# A Nanobody on a DUF2190 Family Protein: Reading the Interface One Mutation at a Time

Let us begin with the surface. The patch our binder covered was built from a helix, neighboring strands and the loops beside them. Much of it was small: alanines and threonines that leave shallow room for a partner's side chains. Set among them were two acidic residues, which give the patch negative charge.

The target was a DUF2190 family protein from Bacteroidota, and the sequence shown may be one domain of it. The binder was a nanobody, numbered here straight along its chain. Every structure and every outcome in this talk was computed, and none was measured at the bench.

Target sequence: MAIADLTNEPNQVDTGNDSIVIVRNLDAVRGGRTLDVTGFTPEVIQAGHLIIKQTSNGEYKPMPISGSAYASLPAGHTYAGVLINTVLKSKPFAGIMTNGTVNDVAGPYPVTSAMKTAIDATEGLYITFRAD

Starting binder, our first template: QVQLVESGGGSVQAGGSLRLSCAASGYFSSIYQLAWFRQAPGKGDERVAVIVPPDGYTNYADSVKGRFTISQDNAKNTVYLQMNSLKPEDTALYYCASRLEGSYHRDYDNWGQGTQVTVSS

Structure prediction before any mutation:
Amino acid sequence: MAIADLTNEPNQVDTGNDSIVIVRNLDAVRGGRTLDVTGFTPEVIQAGHLIIKQTSNGEYKPMPISGSAYASLPAGHTYAGVLINTVLKSKPFAGIMTNGTVNDVAGPYPVTSAMKTAIDATEGLYITFRAD
Amino acid sequence: QVQLVESGGGSVQAGGSLRLSCAASGYFSSIYQLAWFRQAPGKGDERVAVIVPPDGYTNYADSVKGRFTISQDNAKNTVYLQMNSLKPEDTALYYCASRLEGSYHRDYDNWGQGTQVTVSS
Repeated sequence: MAIADLTNEPNQVDTGNDSIVIVRNLDAVRGGRTLDVTGFTPEVIQAGHLIIKQTSNGEYKPMPISGSAYASLPAGHTYAGVLINTVLKSKPFAGIMTNGTVNDVAGPYPVTSAMKTAIDATEGLYITFRAD
Repeated sequence: QVQLVESGGGSVQAGGSLRLSCAASGYFSSIYQLAWFRQAPGKGDERVAVIVPPDGYTNYADSVKGRFTISQDNAKNTVYLQMNSLKPEDTALYYCASRLEGSYHRDYDNWGQGTQVTVSS
């Protein structure tokens, strides 16, 4: 049997913008979380992506997207934080910020005023979005 | 000035249900948060549920998650708290509060007088 030499090198991920997007990280979900990426199309989940949690099972997921924007928050989910570090969908081990500051213009998708209000209403989240 | 009036409190046995109402009157801005707080004997205030109009985003304290549901009727300027599977530890003065602008501070601007909920064993 011939065994092809499959490259085991991971896809290269540009993480150079992570510290630009995450201005200050004061607190995060302890130990990080593996994201449930079912149905998420991009191969890369960028720092600053909003993270949600399914209330029935506690699963953490990237906020769904539609085109160049976030989609609607799915039923049965709450906001859970902001992705600290860019990750591959194939290795979705995420640091999730719960207290800190995000560069509002550097994130992967616009965070609307309605989303910011909802995040502010979420127990345990203390996220500030700054444009500068 | 917004005024908040709670109703629907009372006595119920454990396992029972109650629905509280928070009627808002006076002038509203177009965006605010509305929350239910409770104060149990010998304990501090606890925010049990919050709703963010107009989209209706909700969030709950862990102590009531799955048992309490906050909802709104914008036509009546009223917010409800449906309380199911009530336990004796849910006994408290329940009151609502509103915040007109929330993204940069967490203080509530207006408070109701409260309605008593008593859950007997």

In the starting model, the binder's Y57, in CDR2, reached furthest. It packed on the target's L73, T78, Y79 and A118, and hydrogen-bonded to the backbone of Y79 and to T122. Nearby, V52 packed on T117, V50 packed on A121, and N59 packed on T122 and hydrogen-bonded to the backbone of E123. The acids were met by arginines: R47 paired with E123 and also bonded to the backbone of A121, while R99 and R106, both in CDR3, paired with D120. R106 bonded to the backbone of D120 too. Q33, in CDR1, hydrogen-bonded to D120 and packed on A121.

## T58I + G102R + S103I

With T58I + G102R + S103I, the binder's predicted hold on the target loosened badly, and the template stayed as it was. In the template, T58 (CDR2) lightly touched T78, S103 (CDR3) lightly touched D120, and G102 had no steady contact. The model could not settle the variant on the target, so there were no new contacts to read. Those modest old contacts don't explain so large a drop, and the three mutations can't be separated.

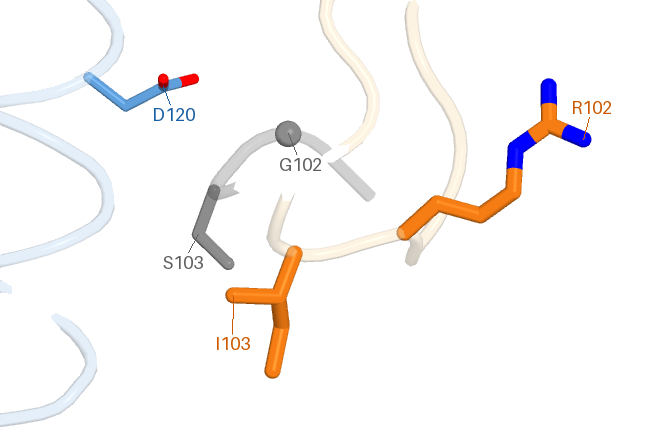
Close-up of G102R and S103I laid onto the template's pose near the target's D120, with old side chains gray, new ones orange and target residues blue. Here and below, any dashes link polar atoms that lie close in one sampled model; some don't hold up in repeat predictions, and the text doesn't count them.

## V52I + Y57S + N59H

When we introduced V52I + Y57S + N59H, what we saw was far looser predicted binding. The template was kept. All three CDR2 residues had been in contact: V52 on T117, Y57 across L73, T78, Y79 and A118, and N59 at T122 and E123. No reliable placement emerged for the variant. Serine is much smaller than tyrosine and has no ring, so lost packing at 57 was a likely contributor, though not a proven one.

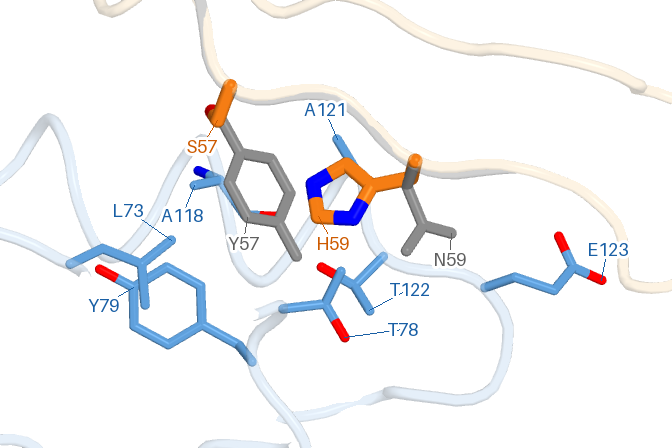
Close-up of Y57S and N59H laid onto the template's pose, with the target's L73, T78, Y79, A118, A121, T122 and E123.

## V52P + G102L

The V52P + G102L variant's predicted binding fell far short of the running best, so the template did not change. V52 had packed on the target's T117, while G102 had touched nothing steadily. Again the model found no dependable arrangement. Proline restricts the backbone, which may have disturbed CDR2, but the leucine in CDR3 could equally have mattered.

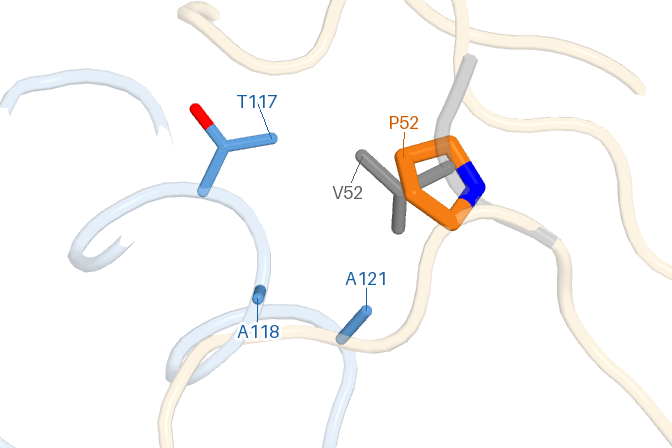
Close-up of V52P laid onto the template's pose, with the target's T117, A118 and A121.

## Y57F + G102S + R106I

Under Y57F + G102S + R106I, the binder's predicted affinity moved sharply downward, and we held on to the template. Phenylalanine keeps the ring of Y57 but lacks the hydroxyl, so it could not replace the side-chain hydrogen bonds to Y79 and T122. Isoleucine at 106 has no charge to offer D120. Either loss may have contributed. With no trustworthy pose for the variant, we could not apportion the blame.

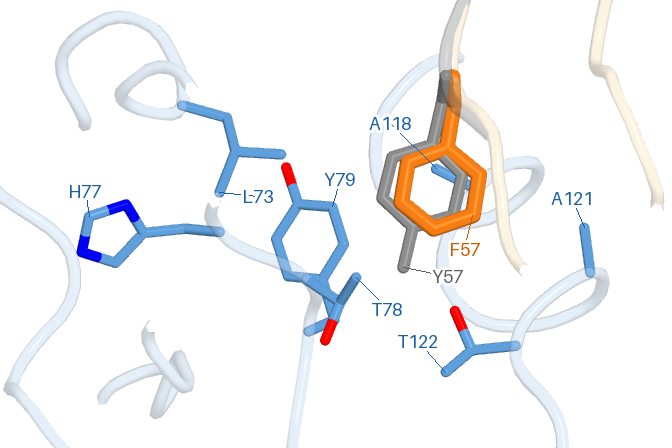
Close-up of Y57F laid onto the template's pose, with the target's L73, H77, T78, Y79, A118, A121 and T122.

## R106H

With R106H alone, the predicted hold of the binder was essentially unchanged, and the template stayed. R106 had given D120 both a salt bridge and a hydrogen bond to its backbone. H106 made no steady contact. Its neighbor in the binder, H105, now packed on D120 and hydrogen-bonded to it. That new contact, with R99 still available to the same acid, may be why the loss cost so little.

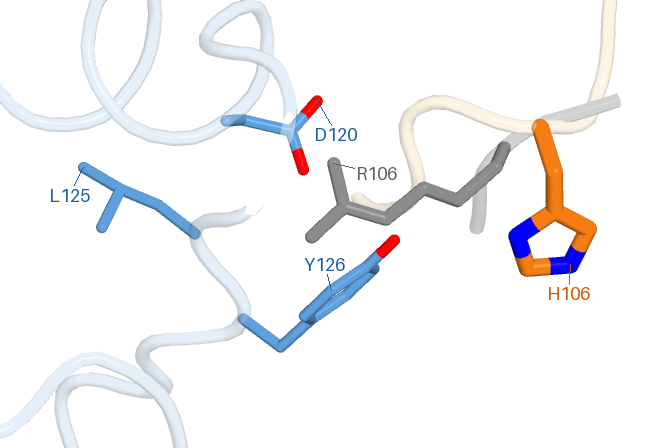
Close-up of R106H, with the target's D120, L125 and Y126.

## Y32D + R106H

When we introduced Y32D + R106H, what we saw was tighter predicted binding, and this variant became the new template. Y32, in CDR1, had made no steady contact; D32 packed on the target's T117. H106 only grazed D120 and L125. Since R106H alone had been about neutral, the gain probably depended on Y32D. A small, polar aspartate is a reasonable neighbor for a threonine.

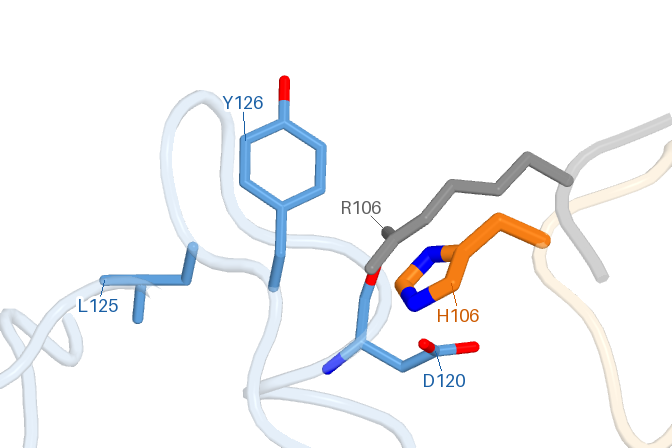
Close-up of R106H, with the target's D120, L125 and Y126.

## Y57L + N59D

The Y57L + N59D variant's predicted binding trailed far behind the running best, and the template was retained. Leucine is greasy but has neither the ring nor the hydroxyl of Y57. D59 replaced the asparagine that had packed on T122 and bonded to the backbone of E123; its negative charge, close to that acid, may have been unwelcome. The model gave no firm placement, so the two effects remain tangled.

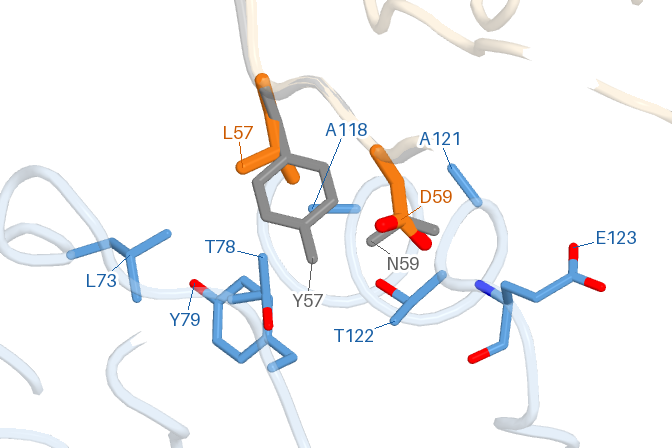
Close-up of Y57L and N59D laid onto the template's pose, with the target's L73, T78, Y79, A118, A121, T122 and E123.

## Q33M

Under Q33M, the binder's predicted affinity moved upward, and the variant became the template. Q33 had hydrogen-bonded to D120 and packed on A121. M33 gave up the hydrogen bond and packed on both residues. Y57 now packed on A121 as well, and H105 gained a hydrogen bond to T128. This was a single mutation, so the predicted gain belongs to it; methionine's flexible, nonpolar side chain probably suited the alanine better.

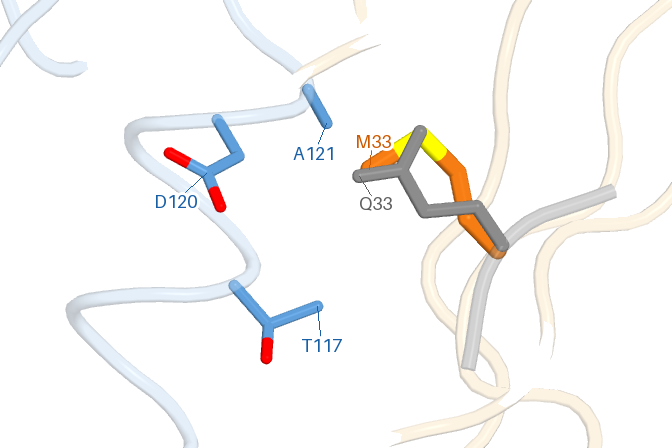
Close-up of Q33M, with the target's T117, D120 and A121.

## L34I + D55N + S103R

With L34I + D55N + S103R, the predicted hold of the binder tightened, and all three mutations were carried forward. Residue 34 (CDR1) touched nothing steadily before or after. In CDR2, D55 had only brushed A114, whereas N55 hydrogen-bonded to its backbone. R103 came lightly against D120, a plausible partner for a positive charge. Elsewhere, D32 hydrogen-bonded to T117, and H105 packed on Y126 and made a backbone hydrogen bond to D120. N55 had the clearest new contact, but the variant doesn't isolate it.

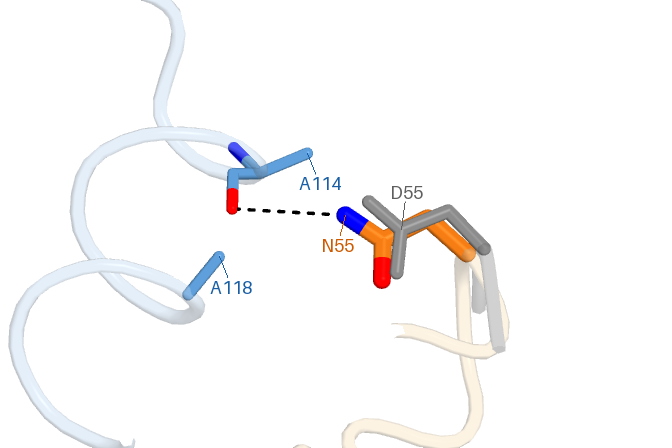
Close-up of D55N, with the target's A114 and A118.

## Y104S

When we introduced Y104S, what we saw was steady predicted binding, and the template stayed. Tyrosine and serine alike made only slight contact with D120 from CDR3. H105 stopped packing on T128, with little apparent cost. The large ring at 104 seems not to have been doing much.

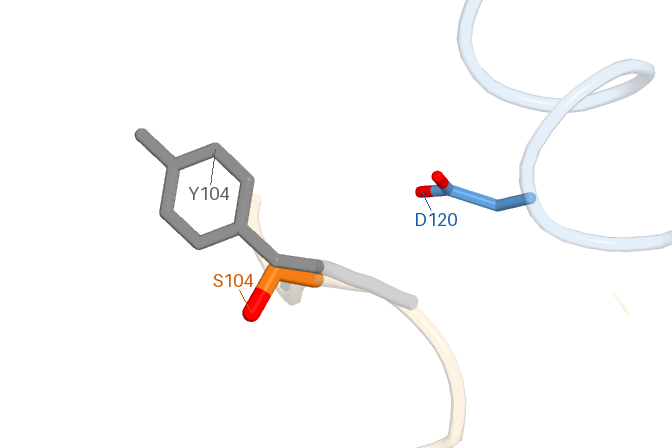
Close-up of Y104S, with the target's D120.

## P54E + E101K + H105G

The P54E + E101K + H105G variant's predicted binding paralleled the running best, so the template was kept. G105 retained the backbone hydrogen bond to D120 but lost the histidine's side-chain contacts with D120, Y126, I127 and T128. E54 (CDR2) lightly touched A114, and K101 (CDR3) touched nothing steadily. H106 gained a hydrogen bond to the backbone of L125, while D32 lost its bond to T117. Gains and losses may have offset each other.

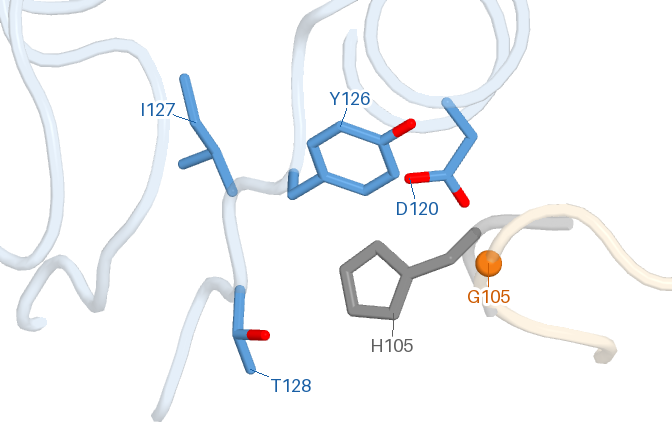
Close-up of H105G, with the target's D120, Y126, I127 and T128.

## V52I

Under V52I, the binder's predicted affinity moved far downward, and the template stood. Here the variant did have a readable pose: I52 packed on T117, as valine had, and on A121 too. Meanwhile N55 lost its hydrogen bond to the backbone of A114, and H105 no longer packed on T128. Isoleucine's extra bulk may have shifted its surroundings, but these contacts don't fully account for so large a fall.

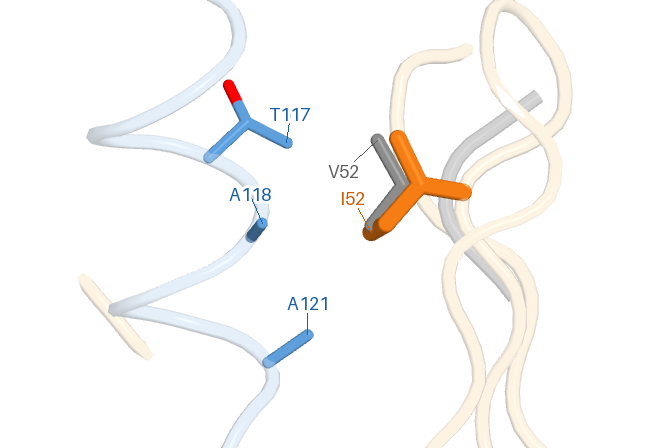
Close-up of V52I, with the target's T117, A118 and A121.

## P54E + Y104S + H105K

With P54E + Y104S + H105K, the predicted hold of the binder tightened, and the variant became the template. K105 packed on D120 and Y126 and hydrogen-bonded to the backbone of D120, T122 and L125. E54 packed on A114, S104 still grazed D120, and M33 reached T117, though D32 lost its bond to that threonine. Y104S had been about neutral alone, which points toward the other two mutations. Lysine's long, positive side chain suits an acidic neighborhood, but E54 may have shared in the gain.

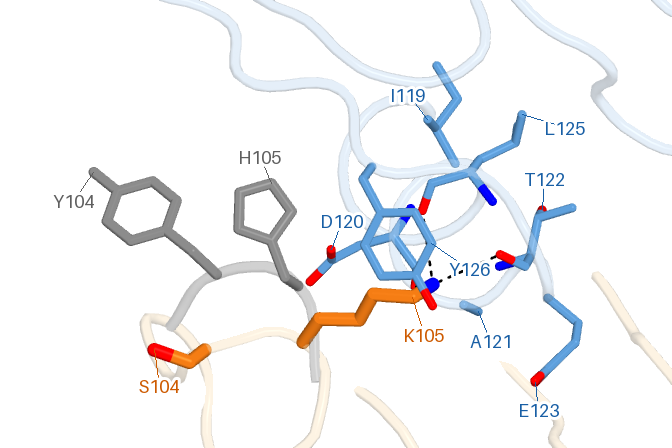
Close-up of Y104S and H105K, with the target's I119, D120, A121, T122, E123, L125 and Y126.

## R99N + S104I

When we introduced R99N + S104I, what we saw was looser predicted binding, and the template was kept. R99 had formed a salt bridge with D120; N99, which carries no charge, made no steady contact. I104 lost even the light touch serine had on D120, and M33 no longer packed on T117. The missing salt bridge is the likeliest reason, although I104 was never tested alone.

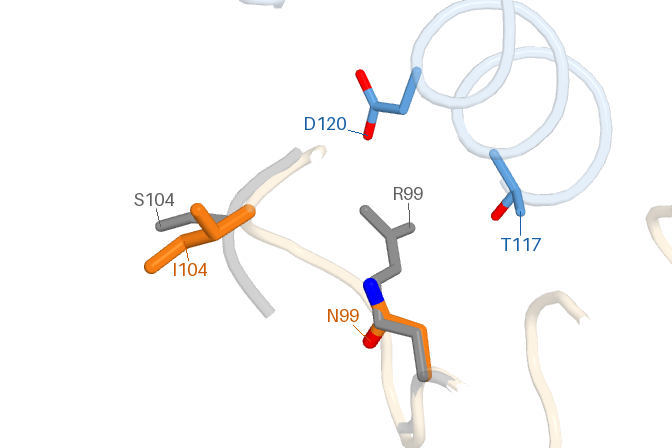
Close-up of R99N and S104I, with the target's T117 and D120.

## Y57P + K105N

The Y57P + K105N variant's predicted binding dropped far below the running best, leaving the template in place. Proline has neither the ring nor the hydroxyl that Y57 used against the target. Asparagine is shorter than lysine and uncharged, so K105's contacts were at risk too. The model offered no pose it could stand behind, and the two mutations can't be weighed separately.

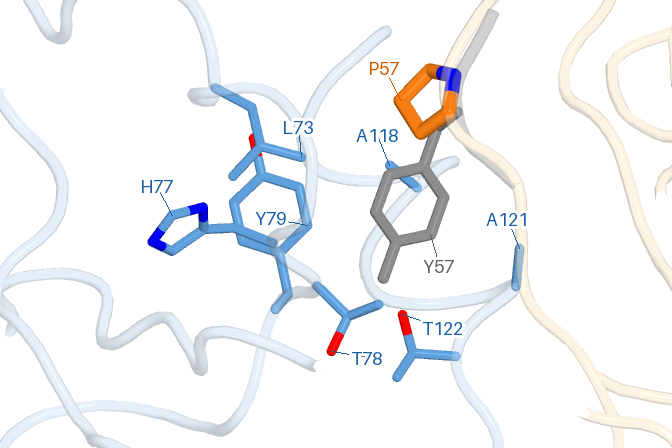
Close-up of Y57P laid onto the template's pose, with the target's L73, H77, T78, Y79, A118, A121 and T122.

## The best design and what this target wants

The overall best was the P54E + Y104S + H105K variant, which also carried Y32D, R106H, Q33M, L34I, D55N and S103R. It was predicted to bind far better than the starting binder.

Best binder sequence: QVQLVESGGGSVQAGGSLRLSCAASGYFSSIDMIAWFRQAPGKGDERVAVIVPENGYTNYADSVKGRFTISQDNAKNTVYLQMNSLKPEDTALYYCASRLEGRSKHDYDNWGQGTQVTVSS

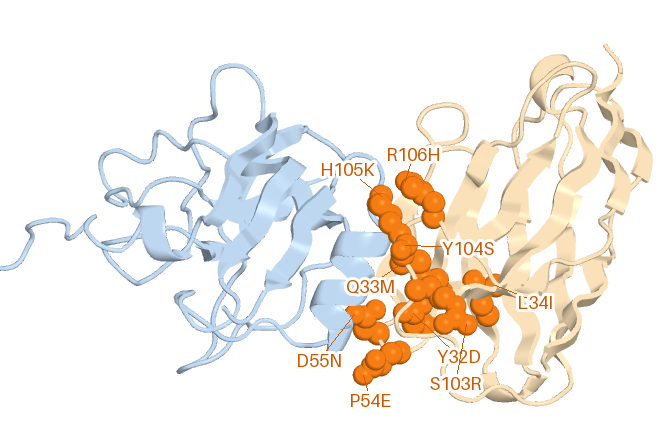
The whole complex, with the target pale blue, the binder pale orange and the side chains that differ from the start shown as orange spheres.

For this target, the predictions favor a tyrosine at 57. Serine, phenylalanine, leucine and proline all appeared in variants that fell far behind, and none combines a ring with a hydroxyl. Each came with other mutations, so the case is strong but not isolated.

At 52, they favor valine. Isoleucine failed even alone, so added bulk is best avoided there, and proline fared no better in company. At 33, a flexible nonpolar side chain such as methionine suits the small surface around A121.

Around D120, the predictions favor positive charge, with R99 and K105 as the main contacts. Not every charge was needed: R106 could become histidine at little cost. R47, never varied, paired with E123.

At the edge of the patch, small polar or acidic side chains did well: D32 by T117, and N55 and E54 by A114, though the last two were never tested alone. N59 is best left alone for now, since histidine and aspartate there were tried only alongside changes at Y57. G102 also remains an open question: every variant that changed it did far worse, but always with other mutations and without a contact to explain it.